# Designing a minibinder for Deinococcus quinolinate synthase A

Target, quinolinate synthase A (nadA) from Deinococcus: MAQTTQRPSRFIPGEVRAVQGDQTQTVPCVRLADLPGAALHRMLDHAGWALTHERSGLAIRALLPTERVGRRLMRRLAGHNFDREQAEIIRDEQLTADVLGHASQLTGEQLYAHNPDGTWTLTF

Starting minibinder: MKTKKEKDLEKIRKKFKNELKGEQNYSHALKLLKLVVKKYKLDEKYLKEIKELREKYAEKGSLAVKDEIKKLIEKVIEEIKKQ

Predicted structure:
Amino acid sequence: MAQTTQRPSRFIPGEVRAVQGDQTQTVPCVRLADLPGAALHRMLDHAGWALTHERSGLAIRALLPTERVGRRLMRRLAGHNFDREQAEIIRDEQLTADVLGHASQLTGEQLYAHNPDGTWTLTF
Amino acid sequence: MKTKKEKDLEKIRKKFKNELKGEQNYSHALKLLKLVVKKYKLDEKYLKEIKELREKYAEKGSLAVKDEIKKLIEKVIEEIKKQ
Repeated sequence: MAQTTQRPSRFIPGEVRAVQGDQTQTVPCVRLADLPGAALHRMLDHAGWALTHERSGLAIRALLPTERVGRRLMRRLAGHNFDREQAEIIRDEQLTADVLGHASQLTGEQLYAHNPDGTWTLTF
Repeated sequence: MKTKKEKDLEKIRKKFKNELKGEQNYSHALKLLKLVVKKYKLDEKYLKEIKELREKYAEKGSLAVKDEIKKLIEKVIEEIKKQ
């Protein structure tokens, strides 16, 4: 019997150093092998979850409402490489657009449409 | 009574406010600015300003550009109102 399994990368528990405001703390996180250099964790001083750039400890996207939304965001971003300097990430326009667009859709904001060519546009 | 443009501008302004809450979201604010400038077909000078601010942000961090980004957002919104 053929098994039609998709083998998505597993979420891997760990710890990450997170910087938020003037606080730095090592906190529990999950990582995704297909998304190197990023870790999802509960926020230090706010309700919600953050996807954090591991090298800098600074959030890529904060204020995610649930871990489930955060894990879904990580899967949508899978294939991007966050294991780079922060400046390289800031200059990566497709990665920036994907973070913005996918996070907006997953949180119900409905401001952006994802085009077949990979670009994003305003829906209004 | 508000026009469609005024309603859209309120939505845009709210989104910018949300994107500026965290230090790490300034790349997202610059991306939104680029989309807004293109949607309303504003002067190409704004795209140049956005590109320059992205480079400054990448090199010097968010605190170096925070006030400049906020000022550019207000300038862009005012240009749209004039149309």

All structures and effects on binding described here were predicted by computation, and none was measured experimentally.

## The binder's three helices against the target

Trial 1, D8N+Q24K+S27G, was predicted to diminish binding sharply relative to the starting design, which remained the baseline. In the binder, D8 on helix 1 had rested against target F124, and S27 on helix 2 against target T96, while Q24 had no stable partner. The edited binder could not be placed reliably, so contacts could not explain the loss.

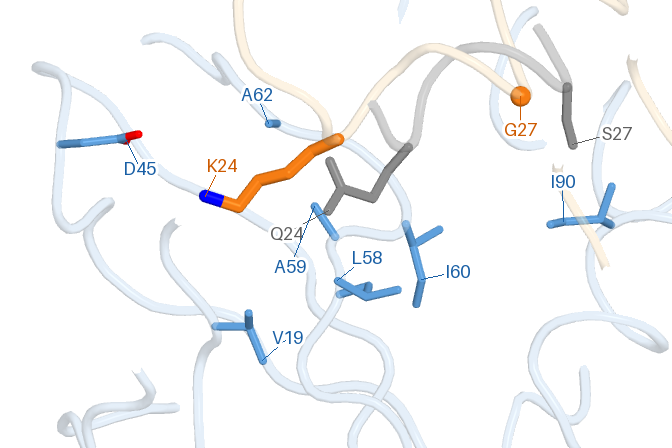
Q24K+S27G near target A59, I60, A62 and I90, with old side chains in gray, new ones in orange and target residues in blue. Dashes in these pictures mark polar contacts in a single prediction; the text follows the consensus of the predictions, so the two can differ.

In trial 2, H28N+R54K was computed to be unfavorable. On helix 2, H28 had hydrogen-bonded to target R61 and touched target L100; the smaller asparagine kept only the leucine contact. On helix 3, K54 made a salt bridge with target E93 but lacked the arginine's hydrogen bond to the backbone of target I90. Either missing bond may have mattered.

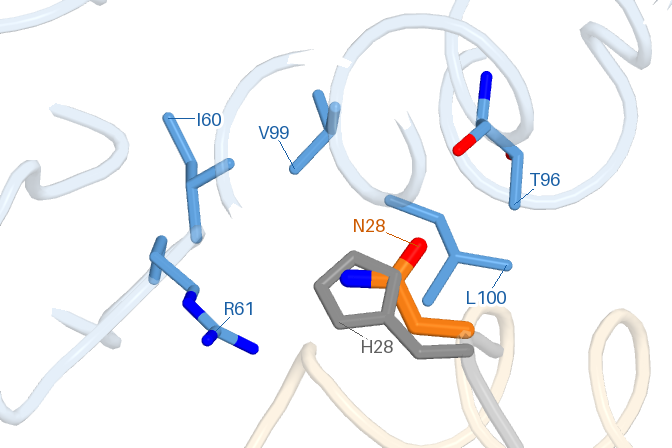
H28N among target I60, R61, T96, V99 and L100.

V36I+R54I, in trial 3, was predicted to diminish binding. Binder position 36 only grazed target L122 with either side chain. I54 lay against target I90, but lost the backbone hydrogen bond there and the contact with target E93. The binder also shifted, and its K31 left target A97 and L100.

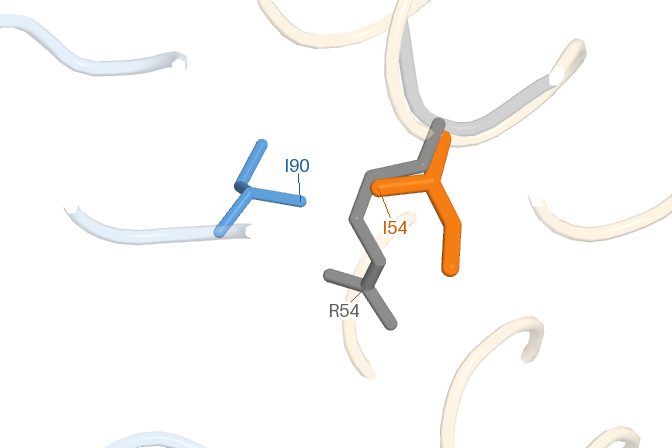
R54I beside target I90, with the old binder laid onto the new pose.

## The target's C-terminal end and the strand around R61

Trial 4 combined D8L+L32H+K39I and was computed to be strongly unfavorable. Binder D8 and K39 had both met target F124, the lysine bonding to its backbone, while L32 had leaned on target Y112. No dependable pose emerged. Isoleucine's side chain cannot make that bond, and histidine is more polar than leucine, but neither explanation was tested alone.

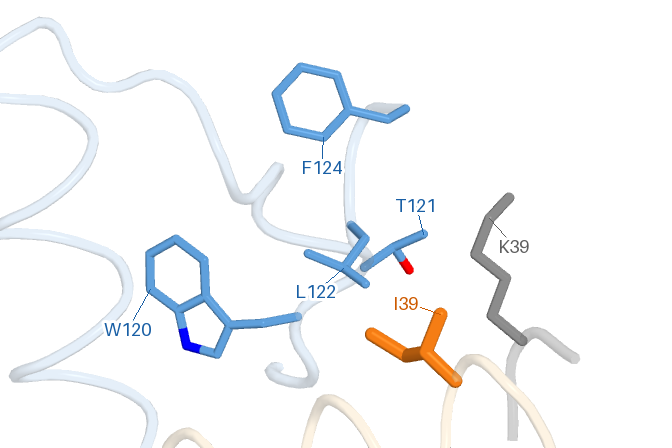
K39I with target W120, T121, L122 and F124.

Predicted binding diminished greatly with G22D+H28N in trial 5. N28 again lacked the hydrogen bond to target R61, and D22, in a binder loop, gained a contact with target L63. Both variants containing N28 had now fared poorly, which suggested that asparagine suited this site badly, although losing a flexible loop glycine could also have been costly.

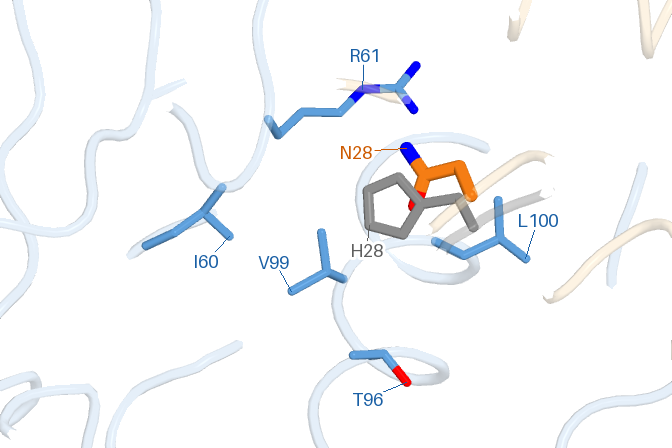
H28N facing target R61, V99 and L100.

Trial 6, Q24R+N25D, was computed to be unfavorable. At the start of helix 2, Q24 had no lasting contact and N25 only skimmed target I60. Afterward, R24 brushed target A62 and D25 brushed target A59. Neither new charge found a salt bridge with the target, and such faint contacts left the result unexplained.

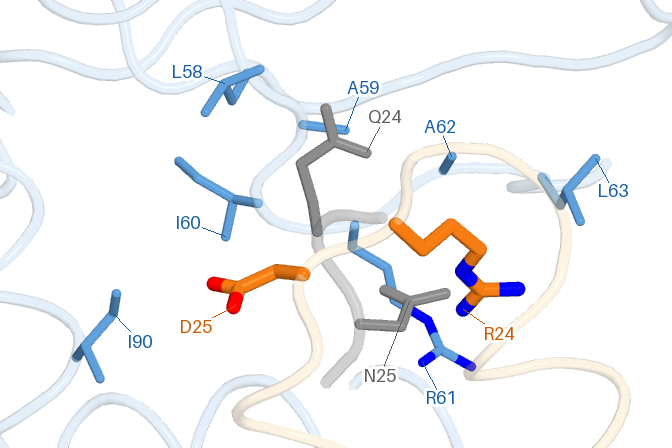
Q24R+N25D along the target stretch from L58 to L63.

In trial 7, E19I+Y40Q was predicted to diminish binding severely. E19 on helix 1 had formed a salt bridge with target R61 and touched target L100, whereas Y40 on helix 2 scarcely reached target F124. The variant's placement was uncertain. Removing the arginine's acidic partner was one plausible cause.

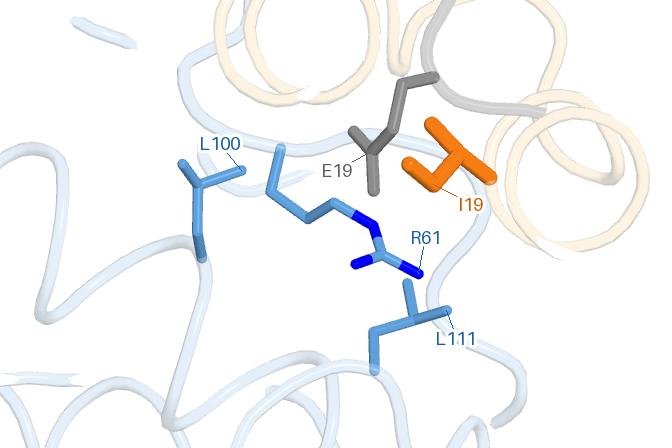
E19I near target R61, L100 and L111.

## The target helix and the hydrophobic patch around Y112

S27N+Y57K was computed to be highly unfavorable in trial 8. N27 gained a hydrogen bond to target T96, but K57 on helix 3 hardly reached target I90, which the tyrosine had covered. Binder R54 also lost its backbone bond there. The new hydrogen bond apparently did not make up for looser packing around the isoleucine.

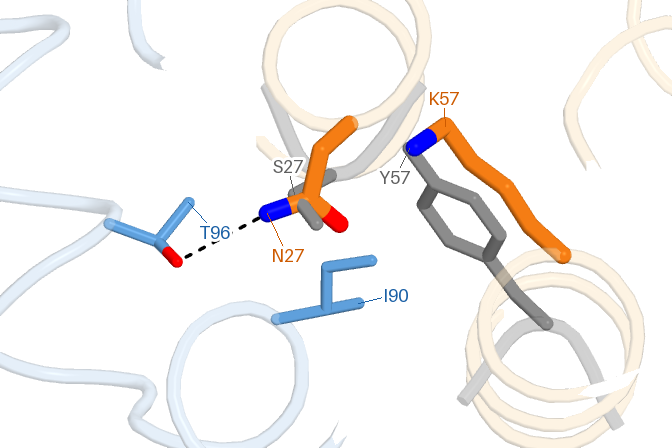
S27N+Y57K beside target I90 and T96.

Trial 9, E19Q+K39M, was predicted to diminish binding steeply, leaving the starting design as the baseline. The complex could not be modelled with confidence. Both edits kept roughly the same size while removing a charge, suggesting a role for E19's salt bridge with target R61, K39's bond to the backbone of target F124, or both.

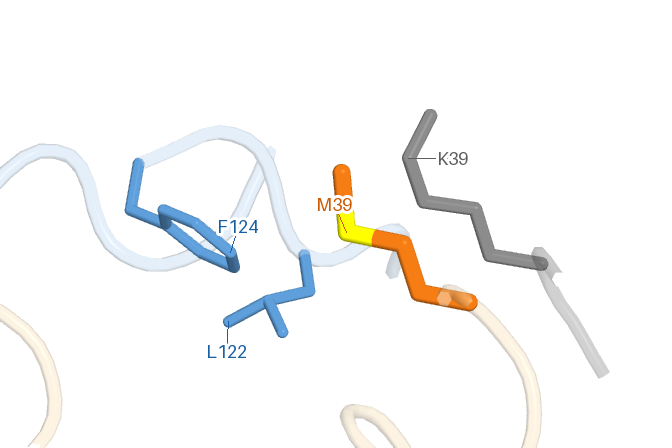
K39M next to target L122 and F124.

Trial 10, S27A+L32F, was predicted to boost binding and became the baseline. L32 had met only target Y112, whereas the larger phenylalanine also reached target L122. A27 had less contact with target T96 than the serine did. Fuller coverage of the hydrophobic patch was the likelier source of the gain, though the edits were not separated.

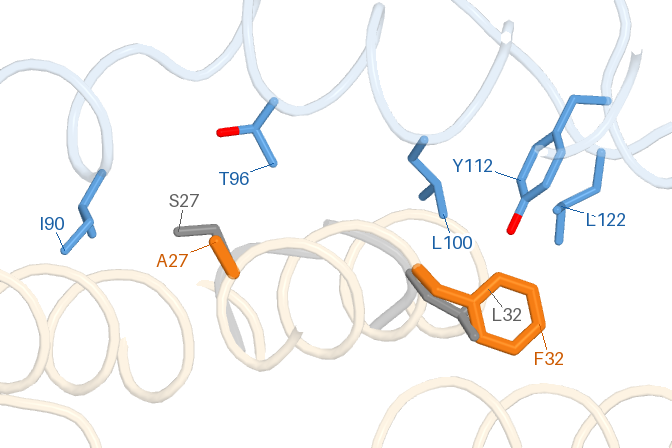
S27A+L32F with target T96, L100, Y112 and L122.

In trial 11, A27T+H28V+L35F was computed to be very unfavorable. The binder shifted, and T27 only grazed target I90. V28 could not hydrogen-bond to target R61, and F35 met target F124 instead of target Y112 and L122. Binder D8 and I12 lost their hold on that phenylalanine, so the new side chains seemed to rearrange the interface at helix 1's expense.

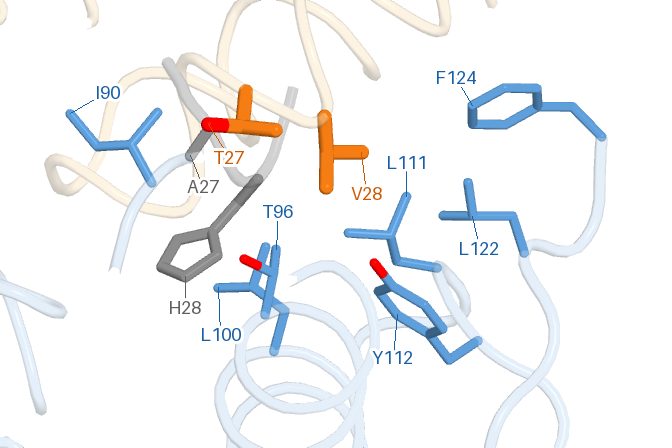
A27T+H28V among target I90, T96, L100 and F124.

I12G+Y57N, in trial 12, was predicted to diminish binding sharply. Binder I12 had rested on target F124 and Y57 on target I90, and no reliable pose remained without them. Both edits removed hydrophobic surface, and glycine may also have destabilized helix 1.

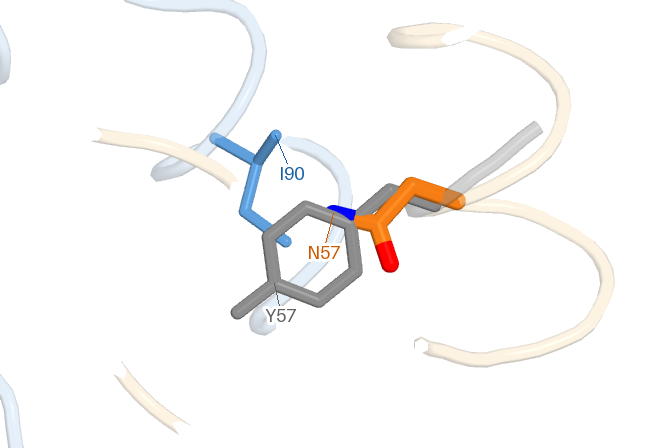
Y57N beside target I90.

Trial 13 introduced Q24S+K31M+Y57L, which was computed to be favorable and was carried forward. M31 on helix 2 kept the lysine's contacts with target A97 and L100 and added target E93 and T96. A flexible, uncharged chain plausibly fitted this largely nonpolar helix face better. L57 preserved the contact with target I90, and binder position 24 switched from target A62 to A59. No single edit could be credited.

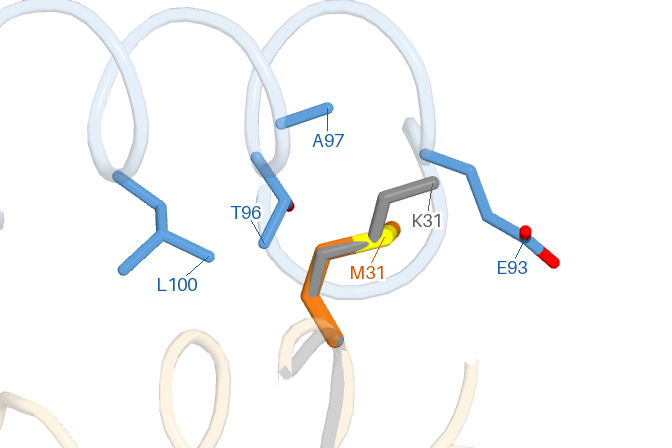
K31M against target E93, T96, A97 and L100.

## Around target A59, I90 and L100

With N25F+M31H in trial 14, predicted binding diminished. F25 gave up the asparagine's hydrogen bond to the backbone of target A62 and lodged among target H53, L58, Q86, I89 and I90. H31 lost the contact with target E93, and binder E19 lost its salt bridge with target R61. These losses may have outweighed the added packing.

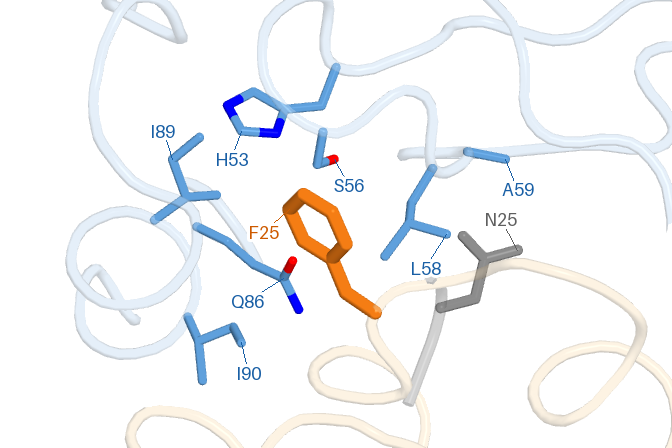
N25F near target H53, L58, Q86, I89 and I90, with the old binder laid onto the new pose.

Trial 15, A58G+E59F, was computed to be unfavorable. On helix 3, A58 had nestled among target A87, I90 and R91, and glycine retained little of that fit. F59 could not replace the glutamate's salt bridge with target R91, and binder L57 came away from target I90.

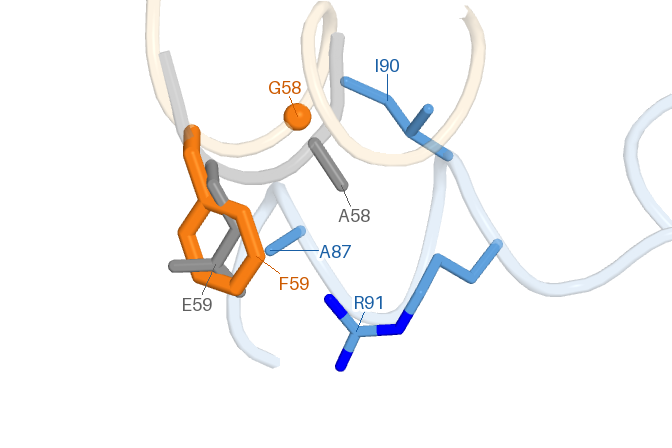
A58G+E59F facing target A87, I90 and R91.

S24L+M31K+L35E was predicted to diminish binding greatly in trial 16. L24 spread from target A59 to neighbors including target H53, I60 and I90, but binder E19 and H28 lost their polar bonds to target R61. K31 no longer reached target E93. E35 lost target Y112 and placed a charge against target L122, probably a poor setting for a carboxylate.

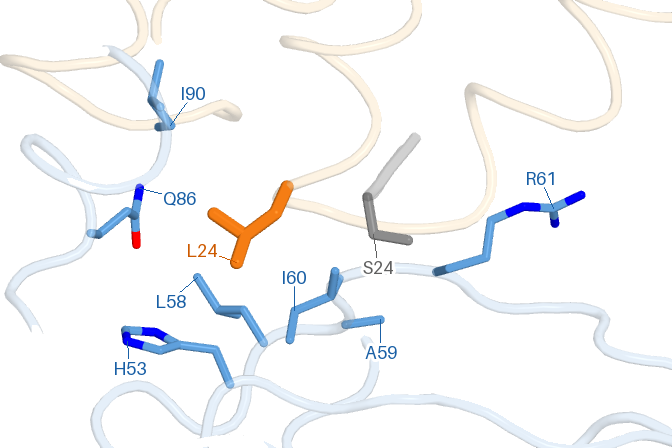
S24L among target H53, L58, A59, I60, Q86 and I90.

In trial 17, H28F+F32L left predicted binding essentially unchanged and was not kept. F28 lost the hydrogen bond to target R61 but lay against target I60, T96, V99 and L100, while L32 gave up target L122. The new ring may have offset those losses, suggesting that position 28 could do without the bond if it packed well.

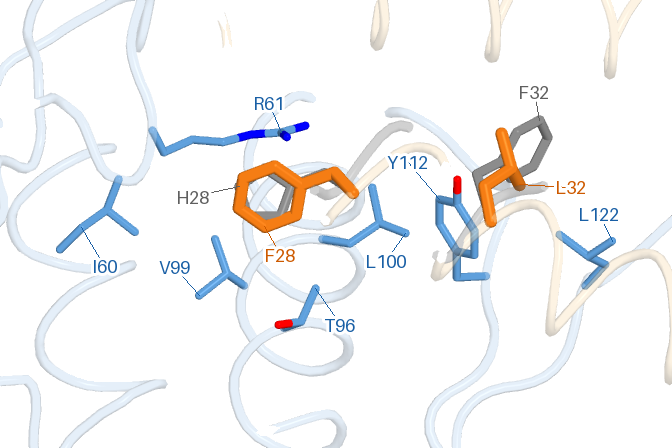
H28F+F32L with target I60, R61, L100, Y112 and L122.

Trial 18, D8N+A27I, was predicted to boost binding and became the baseline. A27 had only skimmed target T96, whereas the bulkier isoleucine reached target I90, a plausible hydrophobic gain. N8 stayed against target F124, and binder Y40 settled onto that residue, taking over the backbone hydrogen bond from K39. Either edit could have contributed.

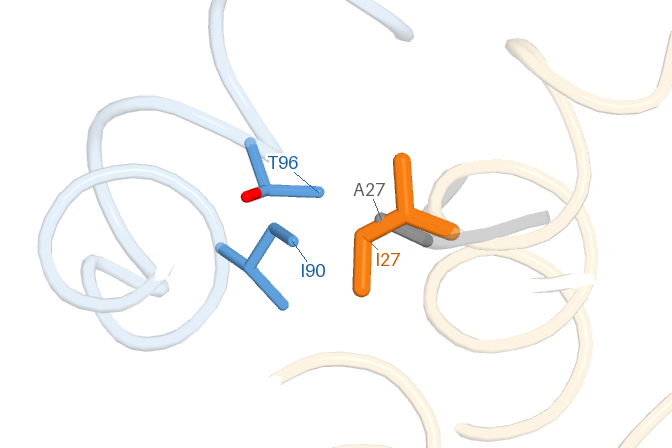
A27I near target I90 and T96.

## The whole interface

The best design came from trial 18 and carried D8N+Q24S+S27I+K31M+L32F+Y57L relative to the start. It was computed to be far more favorable than the starting design, with a confidently modelled interface.

Final sequence: MKTKKEKNLEKIRKKFKNELKGESNYIHALMFLKLVVKKYKLDEKYLKEIKELREKLAEKGSLAVKDEIKKLIEKVIEEIKKQ

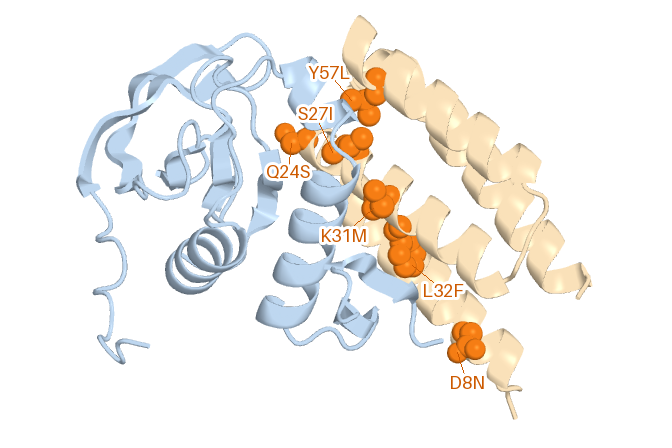
The final complex, with the target in pale blue, the binder in pale orange and side chains that differ from the start as orange spheres.

Because edits always came in groups, preferences at single positions remained inferences. The predictions favored a hydrophobic face on binder helix 2: I27 against target I90, M31 along the target helix from E93 to L100, and F32 and L35 on target Y112. Binder position 28 appeared to suit a ring, either histidine bonding to target R61 or possibly phenylalanine. On the flanking helices, the favored designs kept I12 on target F124, leucine or tyrosine at 57 on target I90, and a small alanine at 58.

Around that core, the predictions favored keeping polar partners: binder E19 for target R61, K15 for target E109, K34 and R54 for target E93, and E55 and E59 for target R91. They also favored hydrogen bonds to the target backbone, from N25 to target A62 and from K39 or Y40 to target F124. The changes to avoid, as predicted, were glycine in the contacting helices, asparagine or valine at binder position 28, charged or small polar residues at 35 and 57, and bulky hydrophobic residues at 24 or 25 that added packing while the bonds to target R61 were lost.